A protein surface that mixes greasy side chains with charges of both signs poses a chemical problem: a binder has to cover the nonpolar patches without stranding a charged group away from water or a partner. The surface here belongs to a putative quinol monooxygenase from Ensifer, and the binder is a nanobody. All structures and binding effects described are predicted by computation; none has been measured.

Target sequence: MSKTFYQVIAYYHSKPGCGDAVEARLHELAMASRAESGNIAYAFYRSPENTDHFAILEEYVDEAAFGAHRCSAHFQTIALEKIVPMLETRNVKGFVCSR

Starting nanobody: QVQLVESGGGLVQAGGSLRLSCAASGITISDYYMAWYRQDPGKQRALVARIAFNGSTIYDDSVKGRFTISRDNAKNTVHLQMNSLKPEDTAVYYCNALNDENLRDYWGQGTQVTVSS

Predicted complex (target, then binder):
Amino acid sequence: MSKTFYQVIAYYHSKPGCGDAVEARLHELAMASRAESGNIAYAFYRSPENTDHFAILEEYVDEAAFGAHRCSAHFQTIALEKIVPMLETRNVKGFVCSR
Amino acid sequence: QVQLVESGGGLVQAGGSLRLSCAASGITISDYYMAWYRQDPGKQRALVARIAFNGSTIYDDSVKGRFTISRDNAKNTVHLQMNSLKPEDTAVYYCNALNDENLRDYWGQGTQVTVSS
């Protein structure tokens, strides 16, 4: 059996003019997320073609570890309370991958 | 149609207790973050307490140790037990359900809590 991990790709489209504020909060969220025992990787990228658009690439040991991320205090306080109000849309995809 | 219906508000003397309830219909709350927010006149709604699907909770610092949020997925309800109430707890309290993956959320109409000194 191949060793597996859980890949998450999230797309954030901020409200017009909120890109800089979203980026600042994403730095905080990334640092806290990398400290989770089930997180393998957390990186985000801001689009040069539209500076209100972001992609977030996350890897977790399994889907349950991503569930723990969503329930964490830092996800609730940073993502839900601070970032989400600045977003027009958010789309999250998750899937099991092999290495 | 999704509805969140709050109940249990009212007038209470300082030091007293109230239990707010939120009954959900049109959604199954097990997939949602459930929360209580408060709104003071002229201000945006502020988070009081939230409970995640695994039961993890967060609280505003001003209510820690006095308020307890709980969920009953089988009855599709969420509650806020408010103990040791203070006049500064006076506000309209709103139930909120949020699906974080698509930003879909729902709000109740609010219930007034008034704490007299």
């Amino acid at each position: 059996m191949s060793k597996t991990f859980y890949q998450v790709i999230a797309y954030y489209h901020s409200k017009p003019g909120c890109g800089d504020a979203v980026e600042a909060r994403l730095h905080e969220l990334a640092m806290a997320s990398r400290a989770e025992s089930g997180n393998i990787a957390y990186a985000f990228y801001r689009s040069p073609e539209n500076t209100d658009h972001f992609a977030i690439l996350e890897e977790y040991v399994d889907e349950a570890a991503f569930g723990a991320h969503r329930c964490s205090a830092h996800f609730q306080t940073i993502a839900l309370e601070k970032i989400v109000p600045m977003l027009e849309t958010r789309n999250v995809k998750g899937f099991v991958c092999s290495r | 149609q999704v509805q969140l219906v709050e109940s249990g508000g009212g007038l209470v003397q300082a030091g007293g207790s109230l239990r707010l309830s939120c009954a959900a219909s049109g959604i199954t709350i097990s997939d949602y973050y459930m929360a209580w927010y408060r709104q003071d006149p002229g201000k945006q709604r502020a988070l009081v307490a939230r409970i995640a699907f695994n039961g993890s909770t967060i609280y505003d610092d001003s209510v820690k140790g006095r308020f307890t949020i709980s969920r009953d997925n089988a009855k599709n309800t969420v509650h806020l037990q408010m103990n040791s109430l203070k006049p500064e707890d006076t506000a309209v309290y709103y139930c909120n359900a949020l699906n974080d993956e698509n930003l879909r959320d729902y709000w109740g109409q609010g219930t007034q809590v008034t704490v007299s000194s």

Numbering runs sequentially along each chain, not by an antibody scheme. The target site combines a largely helical stretch, F66 to E81, with strand residues R90 and V92. The nanobody initially meets the helical part mainly through CDR1 and CDR2, while CDR3 reaches R70, L80 and the region around R90. Each trial mutates the parent sequence, meaning the best design so far. Mutations always refer to the binder.

Trial 1. Is it correct to say that F53W/L103V outperforms the parent sequence in binding the target?

Prediction: Incorrect; performance is on par, and the parent sequence stays. In CDR2, W53 lies against target R70 and C71 as phenylalanine does. In CDR3, the smaller V103 keeps target V84 and T89 but trades R90 for L87. Binder E101 also loses its salt bridge to R70, at no evident net cost.

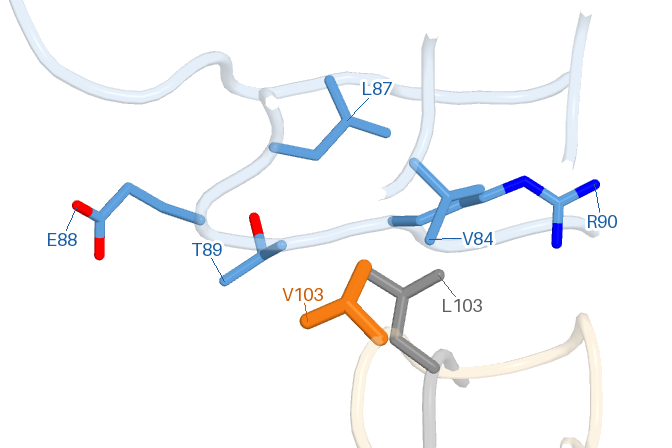
L103V beside target V84, L87, T89 and R90, with the old side chain gray, the new one orange and target residues blue. Only one of the repeated predictions is pictured each time, with dashes for its possible hydrogen bonds; the text goes by what most predictions agree on, which may be fewer bonds.

Trial 2. Is N54V a poorer binder of the target than the parent sequence?

Prediction: Yes, a poorer binder, so it is set aside. Asparagine and valine both touch target C71 from this CDR2 position. Binder S56 gains a hydrogen bond to target Q76, while binder R50 stops packing against it. These shifts do not clearly explain the decline.

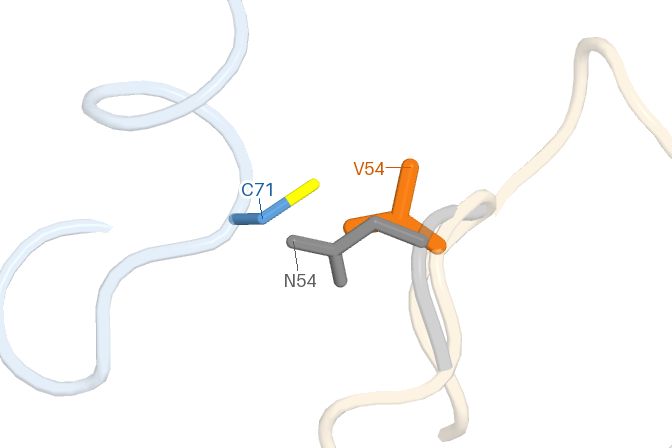
N54V next to target C71.

Trial 3. Does S56I hurt binding?

Prediction: No, it helps, and S56I joins the parent sequence. The CDR2 serine only grazes target C71 and Q76. Isoleucine packs against C71 and S72, and its backbone hydrogen-bonds to Q76. A larger, branched nonpolar side chain probably covers this part of the helix better and may steady the backbone for that bond.

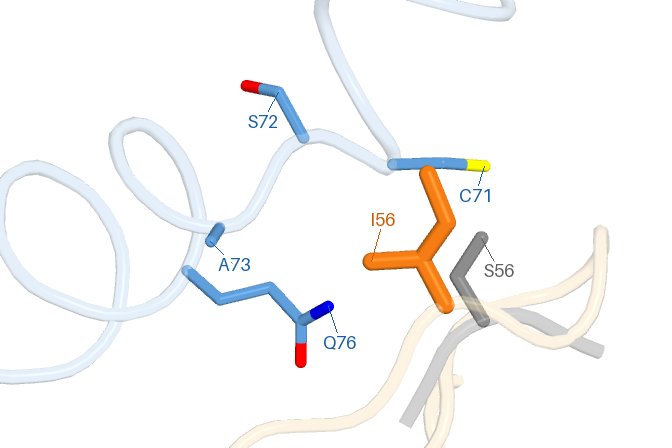
S56I with target C71, S72, A73 and Q76.

Trial 4. Does Y33H/L103D leave binding unchanged?

Prediction: No, binding goes up, and both mutations are carried forward. In CDR1, H33 keeps tyrosine's contact with target L80 but drops its hydrogen bond to the R70 backbone. D103 gives up leucine's packing on target V84 and R90, instead forming a salt bridge with R90 and a hydrogen bond to its backbone. Binder N99 also gains a backbone hydrogen bond to R90. Pairing an acid with this arginine is a plausible benefit, though neither mutation is tested alone.

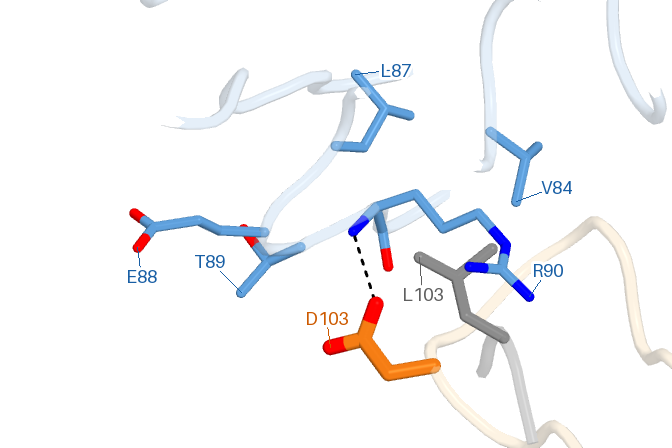
L103D with target V84, T89 and R90.

Trial 5. Is N54Q/I58M predicted to be an improvement on the parent sequence?

Prediction: No, a large step backward, and it is discarded. Q54 still touches target C71. Further along CDR2, M58 keeps target Q76 and T77 but loses isoleucine's contact with A73, and the salt bridge from binder D103 to R90 disappears. The longer, more flexible side chains may seat the nanobody less well, but their effects cannot be separated.

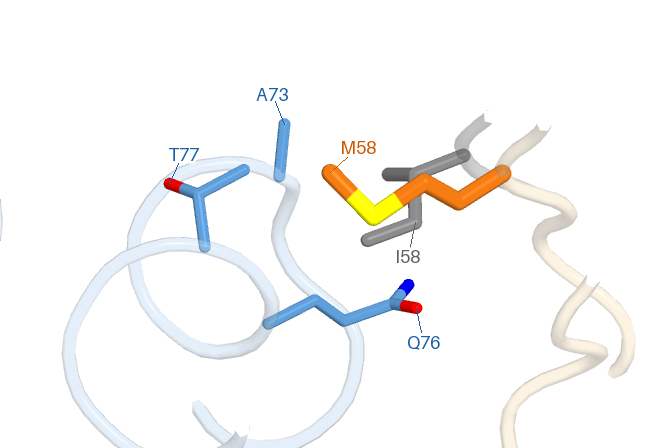
I58M near target A73, Q76 and T77.

Trial 6. Is it correct to say that A52S/F53Y outperforms the parent sequence?

Prediction: Incorrect; it underperforms and is dropped. In CDR2, S52 touches target C71 as alanine does. Y53 keeps the ring's packing on R70 and C71 and adds hydrogen bonds to R70 and the G67 backbone, while binder I58 loses target A73. The new hydroxyl groups may cost more to remove from water than those bonds repay.

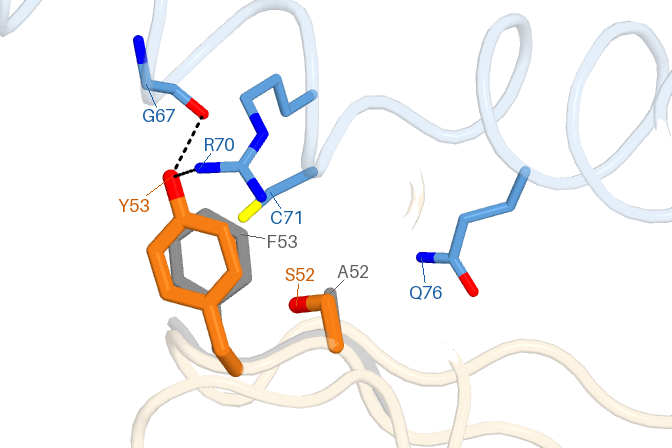
A52S/F53Y with target G67, R70, C71 and Q76.

Trial 7. Is R104K a poorer binder than the parent sequence?

Prediction: No, an equivalent binder, and R104 is retained. This CDR3 arginine merely brushes target R90, and lysine makes no lasting contact. Preserving the charge at the edge of the interface seems to change little.

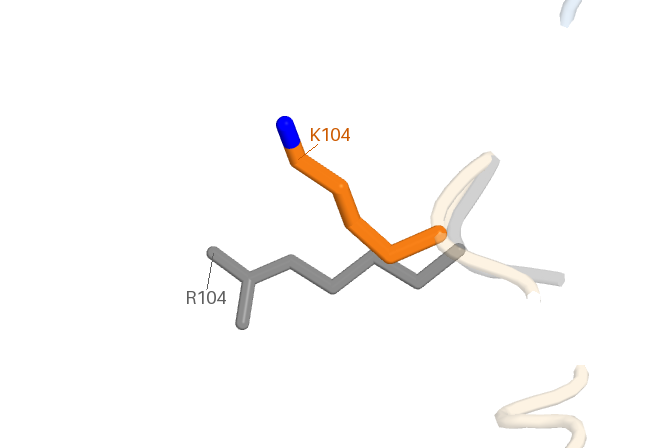
R104K, with no target residue close enough to be drawn.

Trial 8. Does N54H/E101F hurt binding?

Prediction: Yes, it hurts binding severely, so neither mutation is kept. H54 stays on target C71. In CDR3, F101 gives up glutamate's salt bridge to target R70 and adds packing on F66, while keeping contact with R70 and V92 and the backbone hydrogen bond to V92. Elsewhere, binder H33 gains a hydrogen bond to Q76, but the bonds from I56 to Q76 and from framework Y37 to target E81 vanish. Either new ring could be disturbing the wider fit.

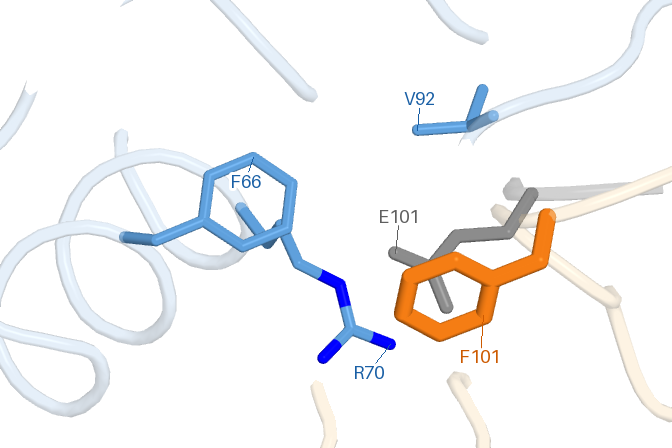
E101F among target F66, R70 and V92.

Trial 9. Does I56W/D100V leave binding unchanged?

Prediction: No, binding goes down sharply, and the parent sequence stands. The variant has no reliable modelled pose, so only the old contacts offer clues. In CDR3, D100 forms a salt bridge with target R70, packs on F75 and hydrogen-bonds through its backbone to R90. Valine cannot supply that charge, and tryptophan may be too bulky where I56 meets target C71.

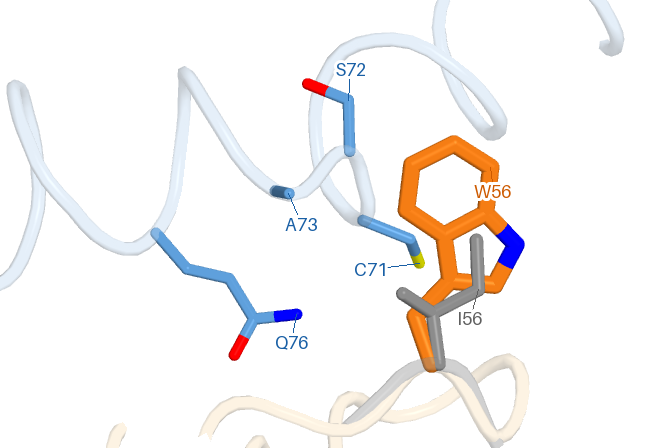
I56W laid onto the parent's pose, near target C71, S72, A73 and Q76.

Trial 10. Is A52W/I58Q predicted to improve on the parent sequence?

Prediction: No, it falls far behind and is discarded. No convincing complex emerges. Binder A52 sits against target C71, probably with little room for tryptophan, while glutamine puts a polar amide where I58 covers A73, Q76 and T77. Either change could be responsible.

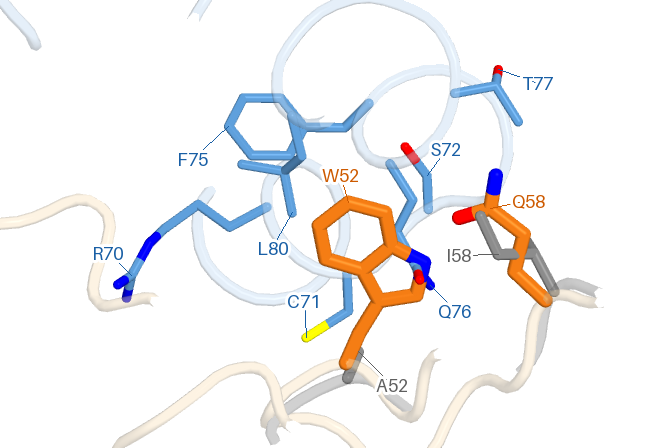
A52W/I58Q laid onto the parent's pose, with target R70, C71, F75, Q76, T77 and L80.

Trial 11. Is it correct to say that R50Y/D103I outperforms the parent sequence?

Prediction: Incorrect; it underperforms badly and is not kept. Its placement on the target is uncertain. In the parent, CDR2 residue R50 packs on target Q76 and L80 and pairs with E81, while D103 pairs with target R90. Neither replacement can form a salt bridge. Since earlier designs dock with leucine or valine at 103, losing R50 is the stronger suspect.

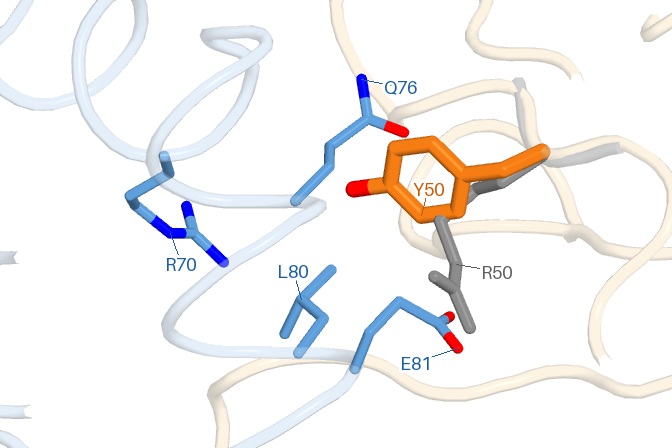
R50Y laid onto the parent's pose, near target R70, Q76, L80 and E81.

Trial 12. Is I56L/E101W a poorer binder than the parent sequence?

Prediction: Yes, a poorer binder, and the parent sequence remains. L56 touches target C71 but lacks the backbone hydrogen bond to Q76. Like F101, W101 reaches target F66, holds on to V92 and forfeits the R70 salt bridge. Binder I58 slips off A73 and T77, and R50 off Q76, suggesting that a looser fit along the helix outweighs any added aromatic packing.

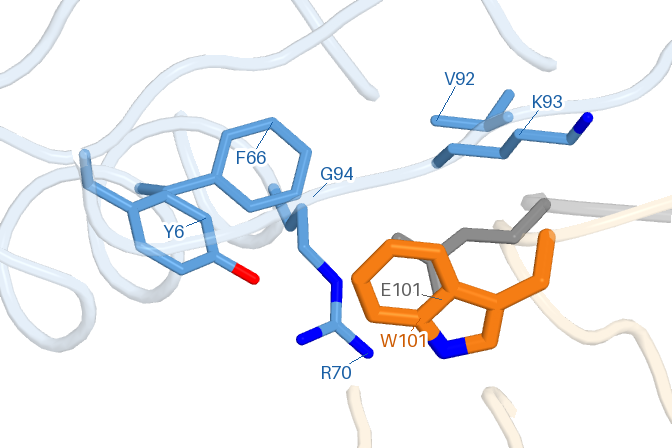
E101W with target F66, R70 and V92.

Trial 13. Does F53Y hurt binding?

Prediction: Yes, it hurts, and F53 stays. Tyrosine preserves the packing on target R70 and C71 and adds a hydrogen bond to R70, so the contacts alone do not explain the loss. This trial isolates the hydroxyl, which may be costly to bury, and shows that an extra hydrogen bond need not improve predicted binding.

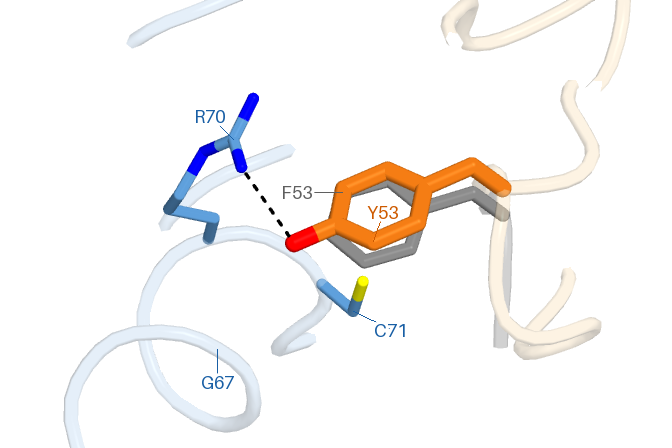
F53Y beside target G67, R70 and C71.

Trial 14. Does E101L/D105N leave binding unchanged?

Prediction: No, binding goes up, and both mutations enter the parent sequence. L101 packs on target F66 and R70, giving up the R70 salt bridge and both the packing and the backbone bond with V92. Binder N99 and N102 lose backbone hydrogen bonds to R90, and H33 leaves L80. CDR3 position 105 has no stable target contact before or after. Leucine may cover F66 without the bulk of a ring, but D105N also removes a charge, and the credit cannot be divided.

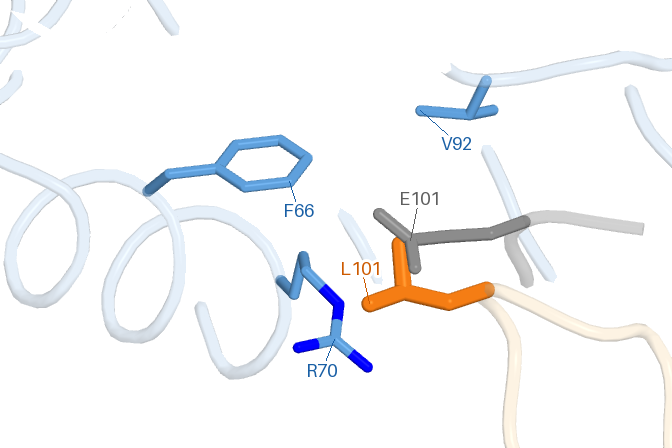
E101L with target F66, R70 and V92.

Trial 15. Is I58L predicted to be an improvement on the parent sequence?

Prediction: No, a step backward, so I58 is retained. Leucine keeps target Q76 and T77 but, like methionine, misses A73. Binder L101 gains contact with V92, while I56 loses its backbone hydrogen bond to Q76. The two side chains are isomers, so isoleucine's branch close to the backbone probably matches this surface better.

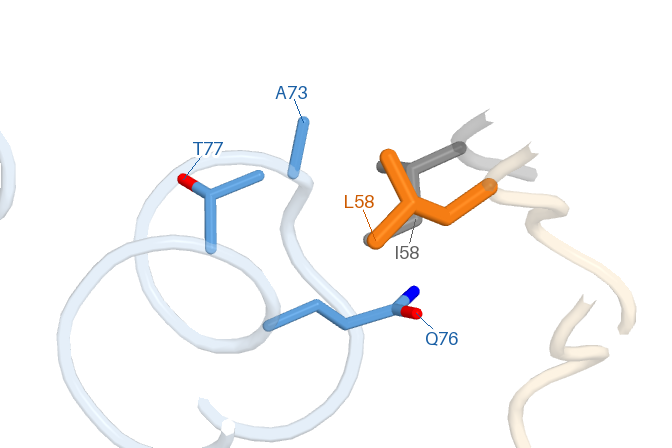
I58L against target A73, Q76 and T77.

Trial 16. Is it correct to say that H33L/N54Y outperforms the parent sequence?

Prediction: Incorrect; it does far worse and is dropped. The variant settles into no dependable pose. In the current parent, H33 hydrogen-bonds to the backbone of target R70 and touches C71. Leucine's side chain cannot make that bond, and tyrosine may crowd the spot where N54 meets C71, though neither explanation is isolated.

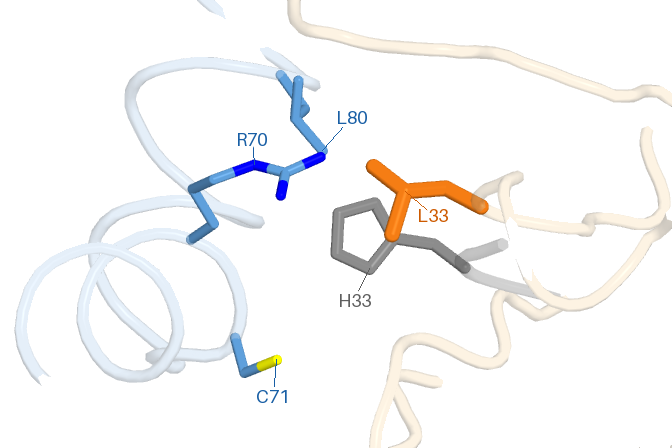
H33L near target R70, C71 and L80.

Trial 17. Is R50M/D103Y a poorer binder than the parent sequence?

Prediction: Yes, a much poorer binder, and the parent sequence is unchanged. No trustworthy pose is found. Methionine can mimic the nonpolar stem of R50 but cannot pair with target E81, and tyrosine lacks the charge that D103 offers target R90. As in trial 11, removing both salt bridges is a likely cause.

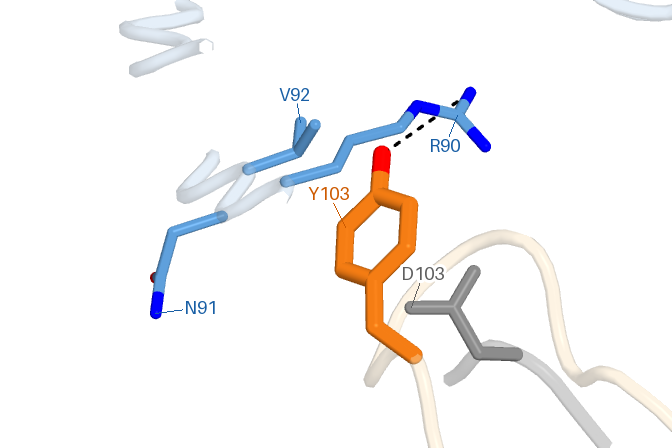
D103Y near target R90, N91 and V92.

The best design overall comes from trial 14 and carries Y33H/S56I/E101L/L103D/D105N. It is predicted to bind far better than the starting nanobody, with a confidently modelled interface.

Final nanobody: QVQLVESGGGLVQAGGSLRLSCAASGITISDYHMAWYRQDPGKQRALVARIAFNGITIYDDSVKGRFTISRDNAKNTVHLQMNSLKPEDTAVYYCNALNDLNDRNYWGQGTQVTVSS

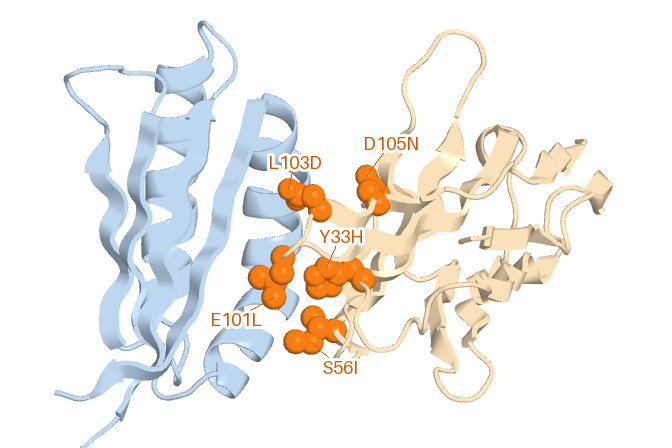
The whole final complex, with the target pale blue, the binder pale orange and side chains that differ from the start shown as orange spheres.

For this target, the predictions favor close-fitting nonpolar side chains along the helical stretch, supported by complementary charges. Binder R50 pairs with target E81, assisted by framework Y37 and L47, while D100 pairs with target R70 and D103 with R90. Isoleucine at binder positions 56 and 58 has the most direct support, covering target C71 and the A73, Q76 and T77 patch respectively. Around C71, the favored arrangement is a small A52, a hydroxyl-free aromatic at 53 and the original N54, with H33 bonding to the target's R70 backbone. L98 covers target L80, and a medium-sized nonpolar residue at 101 appears to suit F66.

The predictions argue against tyrosine at 53, leucine at 58 and valine at 54, each tested alone. On the weaker evidence of paired mutations, they also disfavor large rings at 52, 54, 56 and 101, and removing the charges at 50, 100 and 103.